# A minibinder interface with a clostridial UPF0102 protein

The target is CP373A1_07090, a protein of the UPF0102 family from Clostridium. Its binding site combines one face of a helix with a neighbouring β-strand near the C-terminus, and the binder is a 67-residue miniprotein.

Target sequence: MKNMKKLLGNHGEDIAANYYLNNGYTILDRNFLIKKGEMDLIVKKNDVIVFVEVKSRSNNSFGTPCESVTFSKQKNIKYLSKYYLTIHNLYNYYVRYDVAEIYFNYYDNSYKLNIISDAFR

Starting binder sequence: EPVEIVRKAKPVSVESIRPEDLRDADGRRLRFRRISLEQRPNDDGTPTATLNGTLADSGARVRVVFE

Backbone model:
């Protein structure tokens, strides 16, 4: 079954994961899903675990910033992060929340990758 | 106007760029809070990758062109 939004999201998540891998992180989990929500990407480097929200957009979205994660979404991400750390016994790590935005240009096959480190606390 | 830096190193892809390897004139790491990485299709080996970033401590804008 073709789903353009899902295919676009999957490609964007791969780009984000590869960025963190190339920057010395290891992938702890991808698409961690529970009833309360989903974490797109969870990575680790040294004593820091980073929870990454991945957003993908296409075409004429290049001029529209996808800059903020709503306070409601931030609260949910923090809940999911605490849950994840607890069930995996990941104690004594610093926690960071990043946003990765991928903008695809369908017409020229280019893309732009925005990384906002420590996007909220 | 961002400070412009030219690097003689073509990355395989924008996600292969390592911002933490970038240094200022004093050899100190450039620590970015926000990074935008862009790649255009090339045809003849011309430079195709650019990093635009905002430094975490000063808010200064930096542009790096990879050739």

In the starting complex, a binder loop spanning Val14 to Glu20 lies along the target helix that bears Ile15, Asn18, Tyr19, Asn22 and Asn23. The binder's second strand pairs with the target strand, its Arg33, Ile35 and Leu37 forming backbone hydrogen bonds with target Ser117, Ile115 and Leu113, respectively.

All structures and effects on binding described here are computed with a model, not measured. Each variant is compared with the parent sequence, meaning the best design up to that point, and all changes are made in the binder.

## The helix-facing loop and the paired strand

Changing glutamate 15 to lysine is predicted to weaken binding greatly. In the parent sequence, this loop glutamate rests against target Ile15, Asn18 and Tyr19, hydrogen-bonds to Tyr111, and reaches Asn22 through its backbone. With lysine, the binder can no longer be placed reliably, which suggests that a longer, positive side chain cannot stand in for a hydrogen-bond acceptor here.

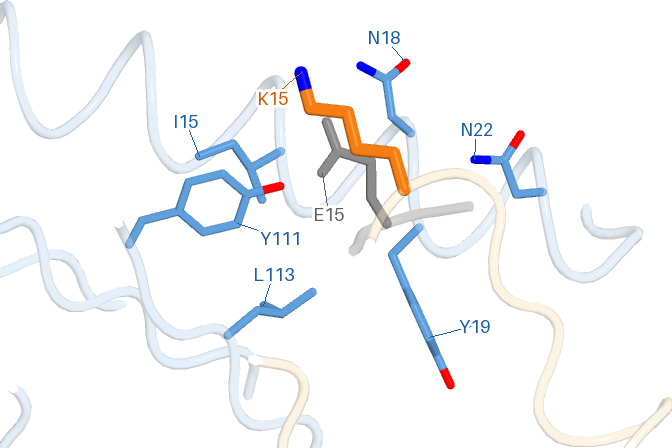
Glutamate 15 to lysine, with the old side chain in gray, the new one in orange, and target Ile15, Asn18, Tyr19, Asn22, Tyr111 and Leu113 in blue. Only one of the repeated predictions is pictured each time, with dashes for its possible hydrogen bonds; the discussion ignores those that don't recur across predictions.

A variant combining glutamate 20 to aspartate, arginine 29 to proline and glutamine 39 to leucine is predicted to bind better. Where Gln39 only grazed the target, Leu39 lies against target Tyr111 and pairs with its backbone, extending the strand pairing. Binder Val14 gains contacts with target Tyr111 and Leu113, as does Pro41 with target Asn109. In the loops, Asp20 keeps the salt bridge to target Lys45, and Pro29 makes no lasting contact. Leucine is the likeliest contributor, though it is not tested alone. All three changes are carried forward.

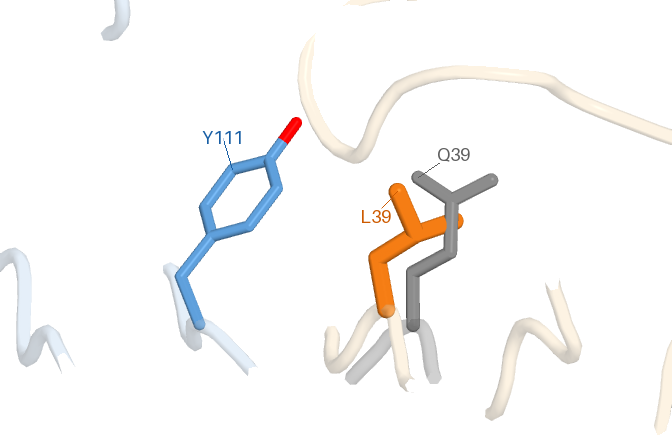
Glutamine 39 to leucine, beside target Tyr111.

With valine 12 to leucine, valine 14 to methionine and isoleucine 35 to methionine, predicted affinity is much lower. Met35 preserves the contacts with target Tyr19 and Ile115, but Met14 loses target Leu113, and Leu12 gives up a faint touch on target Tyr111. Binder Glu15 also slips away from target Ile15, Tyr19 and Tyr111, so the longer side chains may displace the loop.

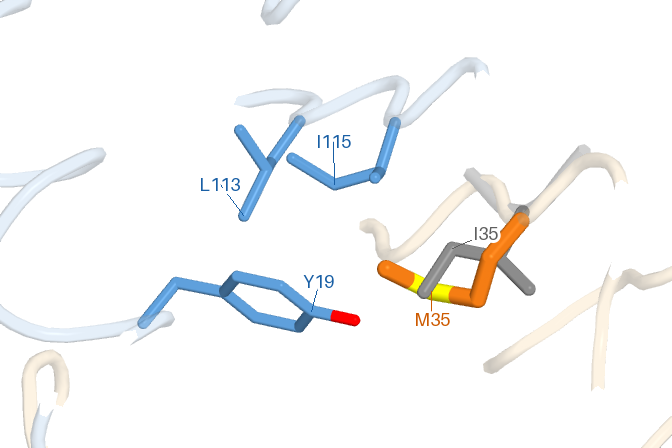
Isoleucine 35 to methionine, with target Tyr19, Leu113 and Ile115.

Together, glutamate 15 to alanine, aspartate 21 to arginine, arginine 34 to tyrosine and leucine 39 to phenylalanine are predicted to weaken binding sharply. Ala15 retains almost none of the glutamate's contacts, and its neighbours Val14 and Ile17 lose their backbone hydrogen bonds to the target. On the strand, Tyr34 adds a hydrogen bond to target Asn114 and Phe39 keeps the leucine's contacts, while Arg21 stays off the interface. A loosened loop is a plausible cause, although the four effects cannot be separated.

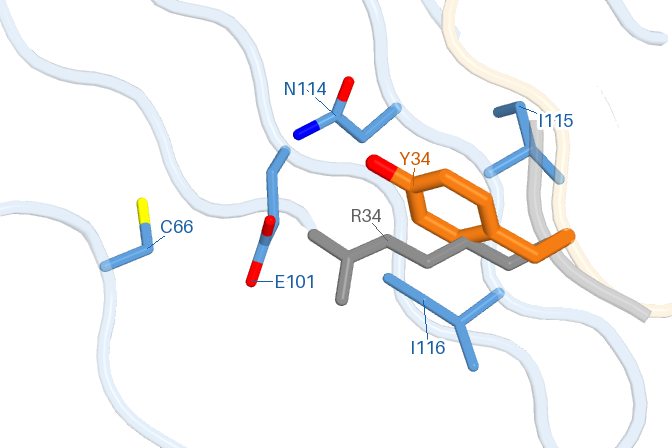
Arginine 34 to tyrosine, with target residues including Asn114, Ile115 and Ile116.

The variant carrying arginine 18 to asparagine, proline 19 to arginine and leucine 39 to phenylalanine is predicted to bind far worse. Binder Asn18 lacks the arginine's hydrogen bond to the backbone of target Asn22, and Arg19 hydrogen-bonds to target Tyr19 where proline had packed against it. Phe39 still meets target Tyr111. Losing the rigid, nonpolar proline may contribute to the decline.

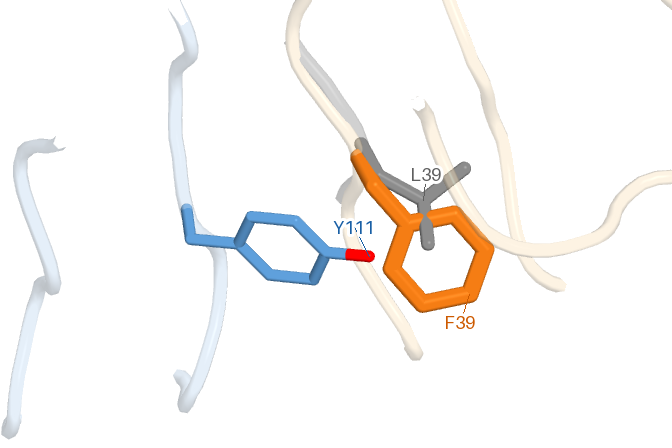
Leucine 39 to phenylalanine, next to target Tyr111.

## The rim around target Tyr111

Changing valine 12 to asparagine is predicted to strengthen binding. This loop valine only brushes target Tyr111, and the asparagine makes no persistent contact, so the contacts do not explain the gain. A polar side chain may simply suit the edge of the interface. Asn12 joins the parent sequence.

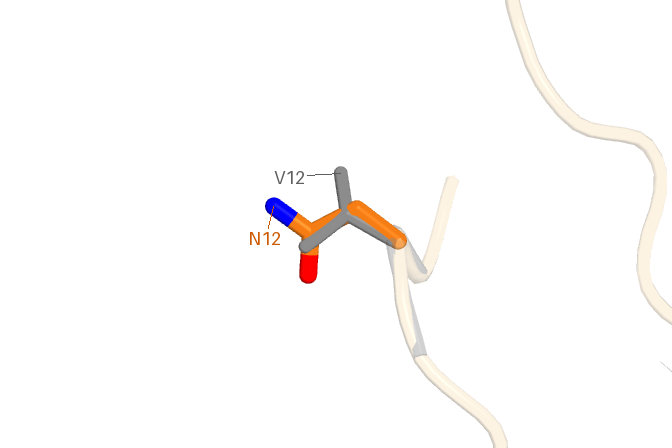
Valine 12 to asparagine, with no target residue near enough to be drawn.

When leucine 39 to phenylalanine is made alone, predicted affinity is lower. The phenylalanine keeps both the packing and the backbone hydrogen bond with target Tyr111, and even reaches target Met4. No lost contact accounts for the result, though the rigid ring may fit less comfortably than leucine. This change may therefore bear some of the cost in the earlier variants that contain it.

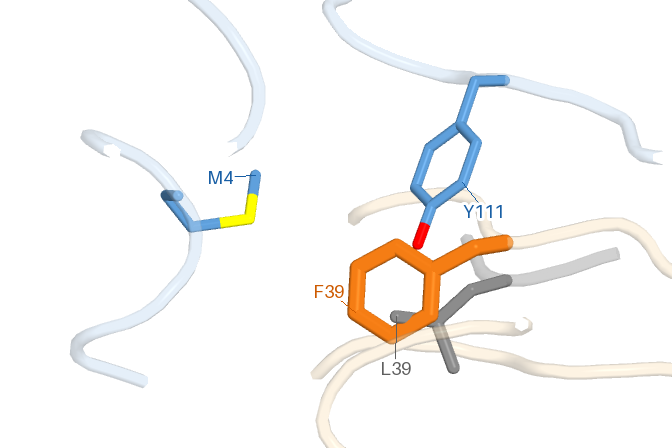
Leucine 39 to phenylalanine, with target Met4 and Tyr111.

## The centre of the paired strand and the binder's periphery

Leucine 37 to lysine is predicted to weaken binding severely. From the middle of the binder's second strand, Leu37 touches both Tyr19 on the target helix and Leu113 on the target strand, and pairs with the backbone of the latter. The lysine variant has no dependable bound arrangement, probably because burying a charge between these largely nonpolar side chains is costly.

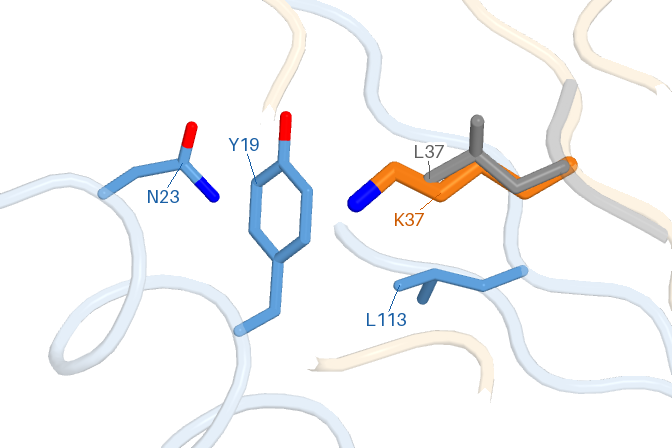
Leucine 37 to lysine, with the variant overlaid on the earlier design's pose beside target Tyr19, Asn23 and Leu113.

Changing glutamate 67 to arginine leaves predicted affinity about the same. This residue ends the binder's fourth strand and has no stable contact with the target in either form, which is consistent with its tolerance of a charge reversal. The parent sequence keeps glutamate.

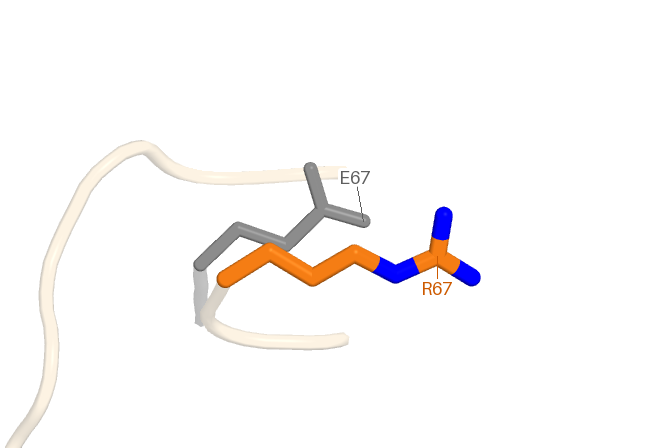
Glutamate 67 to arginine, with no target residue within drawing distance.

With leucine 37 to phenylalanine, the design is predicted to bind much worse. The leucine's defined seat on target Tyr19 and Leu113 gives way to an uncertain placement of the binder. Since phenylalanine is also hydrophobic, this position appears to select for size and shape as well as nonpolar character.

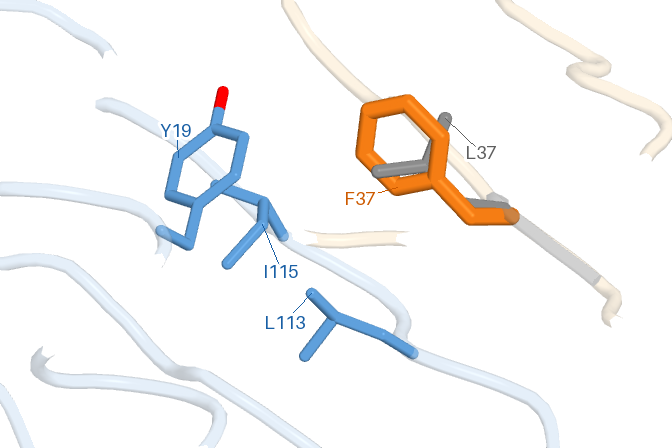
Leucine 37 to phenylalanine, among target Tyr19, Leu113 and Ile115.

## The loop beside target Asn22 and Asn23

Predicted affinity is lower for a variant combining arginine 18 to alanine, proline 19 to leucine and phenylalanine 32 to tyrosine. Binder Leu19 keeps the packing against target Tyr19 and adds a backbone hydrogen bond to target Asn23, while positions 18 and 32 make only glancing contact before and after. However, binder Asp20 loses its salt bridge with target Lys45, which may outweigh the new bond.

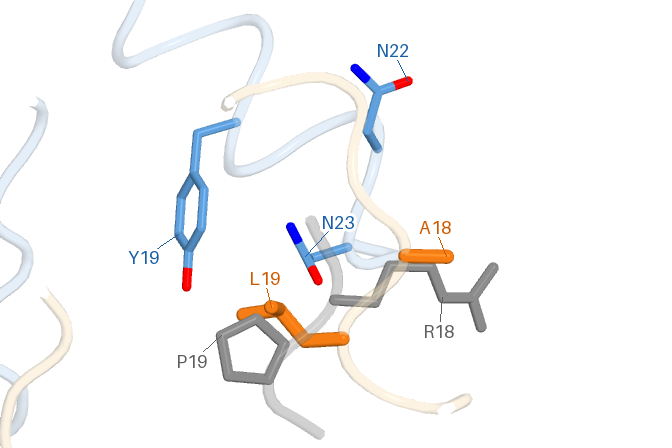
Proline 19 to leucine and arginine 18 to alanine, with target Tyr19, Asn22 and Asn23.

A variant with glutamate 4 to arginine, serine 16 to alanine, proline 19 to leucine and alanine 49 to valine is predicted to bind better. Leu19 gives up the proline's packing against target Tyr19 but again forms a backbone hydrogen bond to target Asn23, plausibly through the amide hydrogen that proline lacks. Ala16, like the serine, only skims target Asn22, and Arg4 and Val49 sit on strands outside the interface. Because Leu19 also occurs in the preceding variant, its value may depend on context, and no single change can take the credit. All four enter the parent sequence.

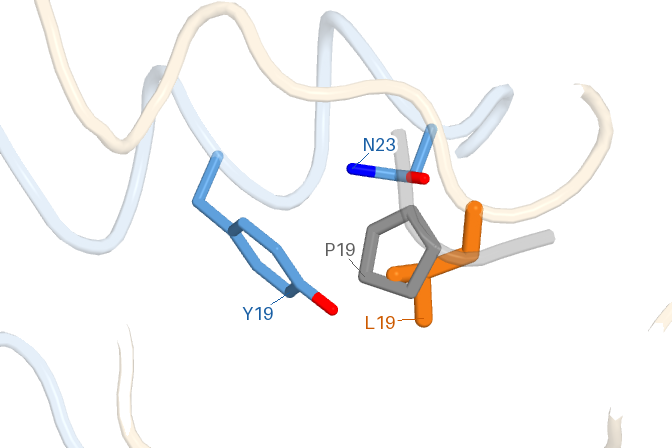
Proline 19 to leucine, near target Tyr19 and Asn23.

## The two faces of the strand and the adjoining loop

Repeated in this new parent sequence, leucine 37 to phenylalanine is again predicted to weaken binding greatly. This time Phe37 is modelled with the same contacts to target Tyr19 and Leu113 as leucine, so these alone do not explain the loss. Agreement across two backgrounds nevertheless suggests that the ring fits this space poorly.

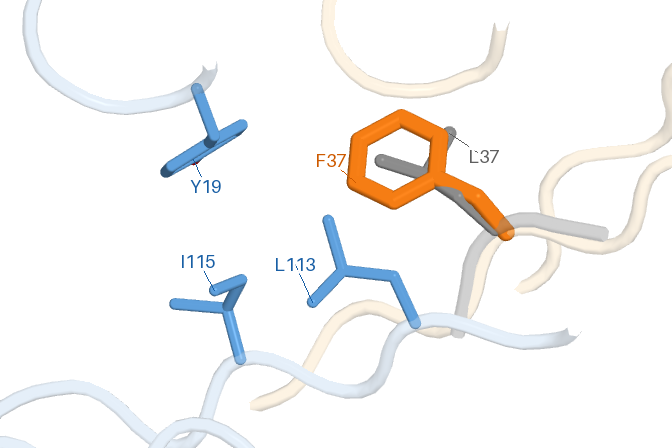
Leucine 37 to phenylalanine, shown with target Tyr19, Leu113 and Ile115.

Combining arginine 34 to alanine, serine 36 to asparagine, glutamate 38 to tyrosine and arginine 40 to asparagine gives a far lower predicted affinity. These residues line the face of the strand opposite Leu37. In the parent sequence, Arg34 lies against target Ile116, Ser36 hydrogen-bonds to target Asn114, Glu38 rests on target Lys112, and Arg40 touches target Ser110 and forms a salt bridge with Asp108. The variant cannot be positioned with confidence, suggesting that this polar face matters as a group.

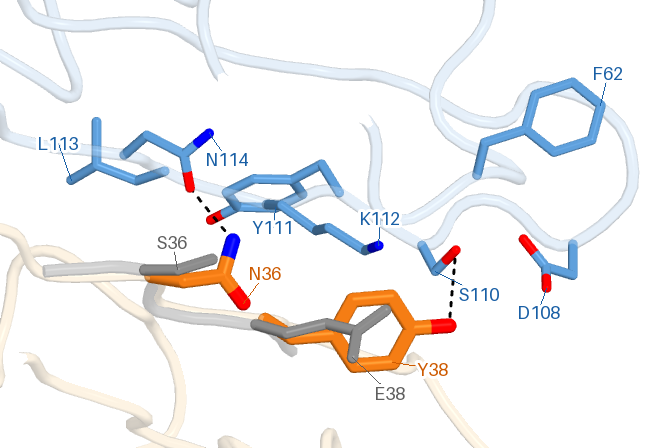
Glutamate 38 to tyrosine and serine 36 to asparagine, with target residues including Phe62, Lys112 and Asn114.

When valine 14 to lysine, arginine 18 to lysine and leucine 19 to phenylalanine are made together, the variant is predicted to bind much worse. Lys14 loses the valine's hold on target Tyr111 and Leu113, and binder Glu15 no longer packs against the target helix. Phe19 settles against target Tyr19 and Asn23, evidently without compensating, and Lys18 remains marginal. As in the Met14 variant, replacing Val14 coincides with a disturbed Glu15, hinting that the valine positions its neighbour.

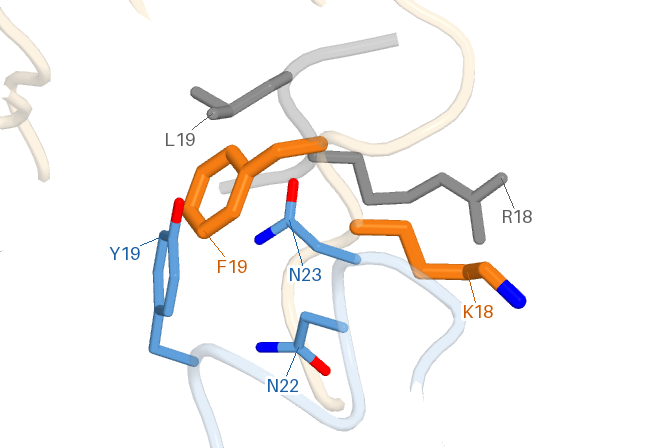
Leucine 19 to phenylalanine and arginine 18 to lysine, with target Tyr19, Asn22 and Asn23.

Arginine 34 to proline, leucine 37 to isoleucine and leucine 39 to phenylalanine are jointly predicted to weaken binding by a wide margin. The original residues contact target Ile116, Leu113, Tyr19 and Tyr111, whereas the variant yields no trustworthy complex. Proline may distort the strand and isoleucine branches closer to the backbone than leucine, while Phe39 is already unfavourable alone.

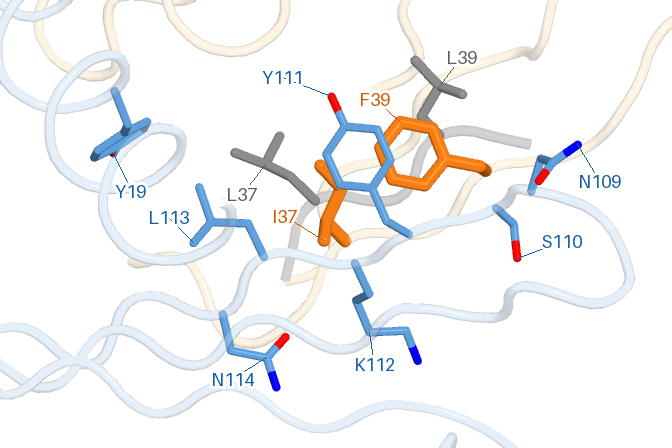
Leucine 37 to isoleucine and leucine 39 to phenylalanine, overlaid on the earlier design's pose with target residues including Tyr19, Tyr111 and Leu113.

## The interface as a whole

The best design overall carries glutamate 4 to arginine, valine 12 to asparagine, serine 16 to alanine, proline 19 to leucine, glutamate 20 to aspartate, arginine 29 to proline, glutamine 39 to leucine and alanine 49 to valine. It is predicted to bind far better than the starting design, and its interface is modelled with confidence.

Final binder sequence: EPVRIVRKAKPNSVEAIRLDDLRDADGRPLRFRRISLELRPNDDGTPTVTLNGTLADSGARVRVVFE

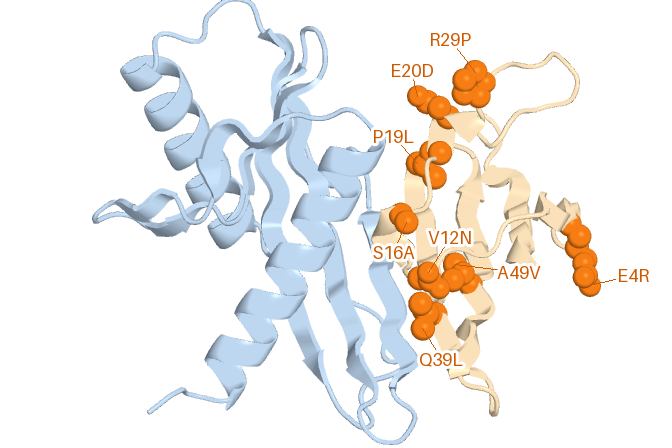
The whole final complex, with the target in pale blue, the binder in pale orange and the side chains that differ from the start as orange spheres.

The predictions favour a binder strand that pairs with the target backbone from Tyr111 to Ser117 and presents aliphatic side chains at positions 35, 37 and 39. Leucine is preferred to lysine or phenylalanine at 37, and to phenylalanine at 39. On the opposite face, they favour keeping the polar set of Arg34, Ser36, Glu38 and Arg40, whose individual contributions remain unresolved.

In the binder loop, they favour a compact nonpolar residue such as valine at 14, a glutamate at 15 linking the target helix to Tyr111, and backbone groups at 17 and 19 that can hydrogen-bond to target Asn23. At the rim, asparagine is preferred to valine at 12. The changes to avoid, on these predictions, are lysine at 15 or 37, a phenyl ring at 37 or 39 and, less certainly, long side chains at 14 or proline at 34.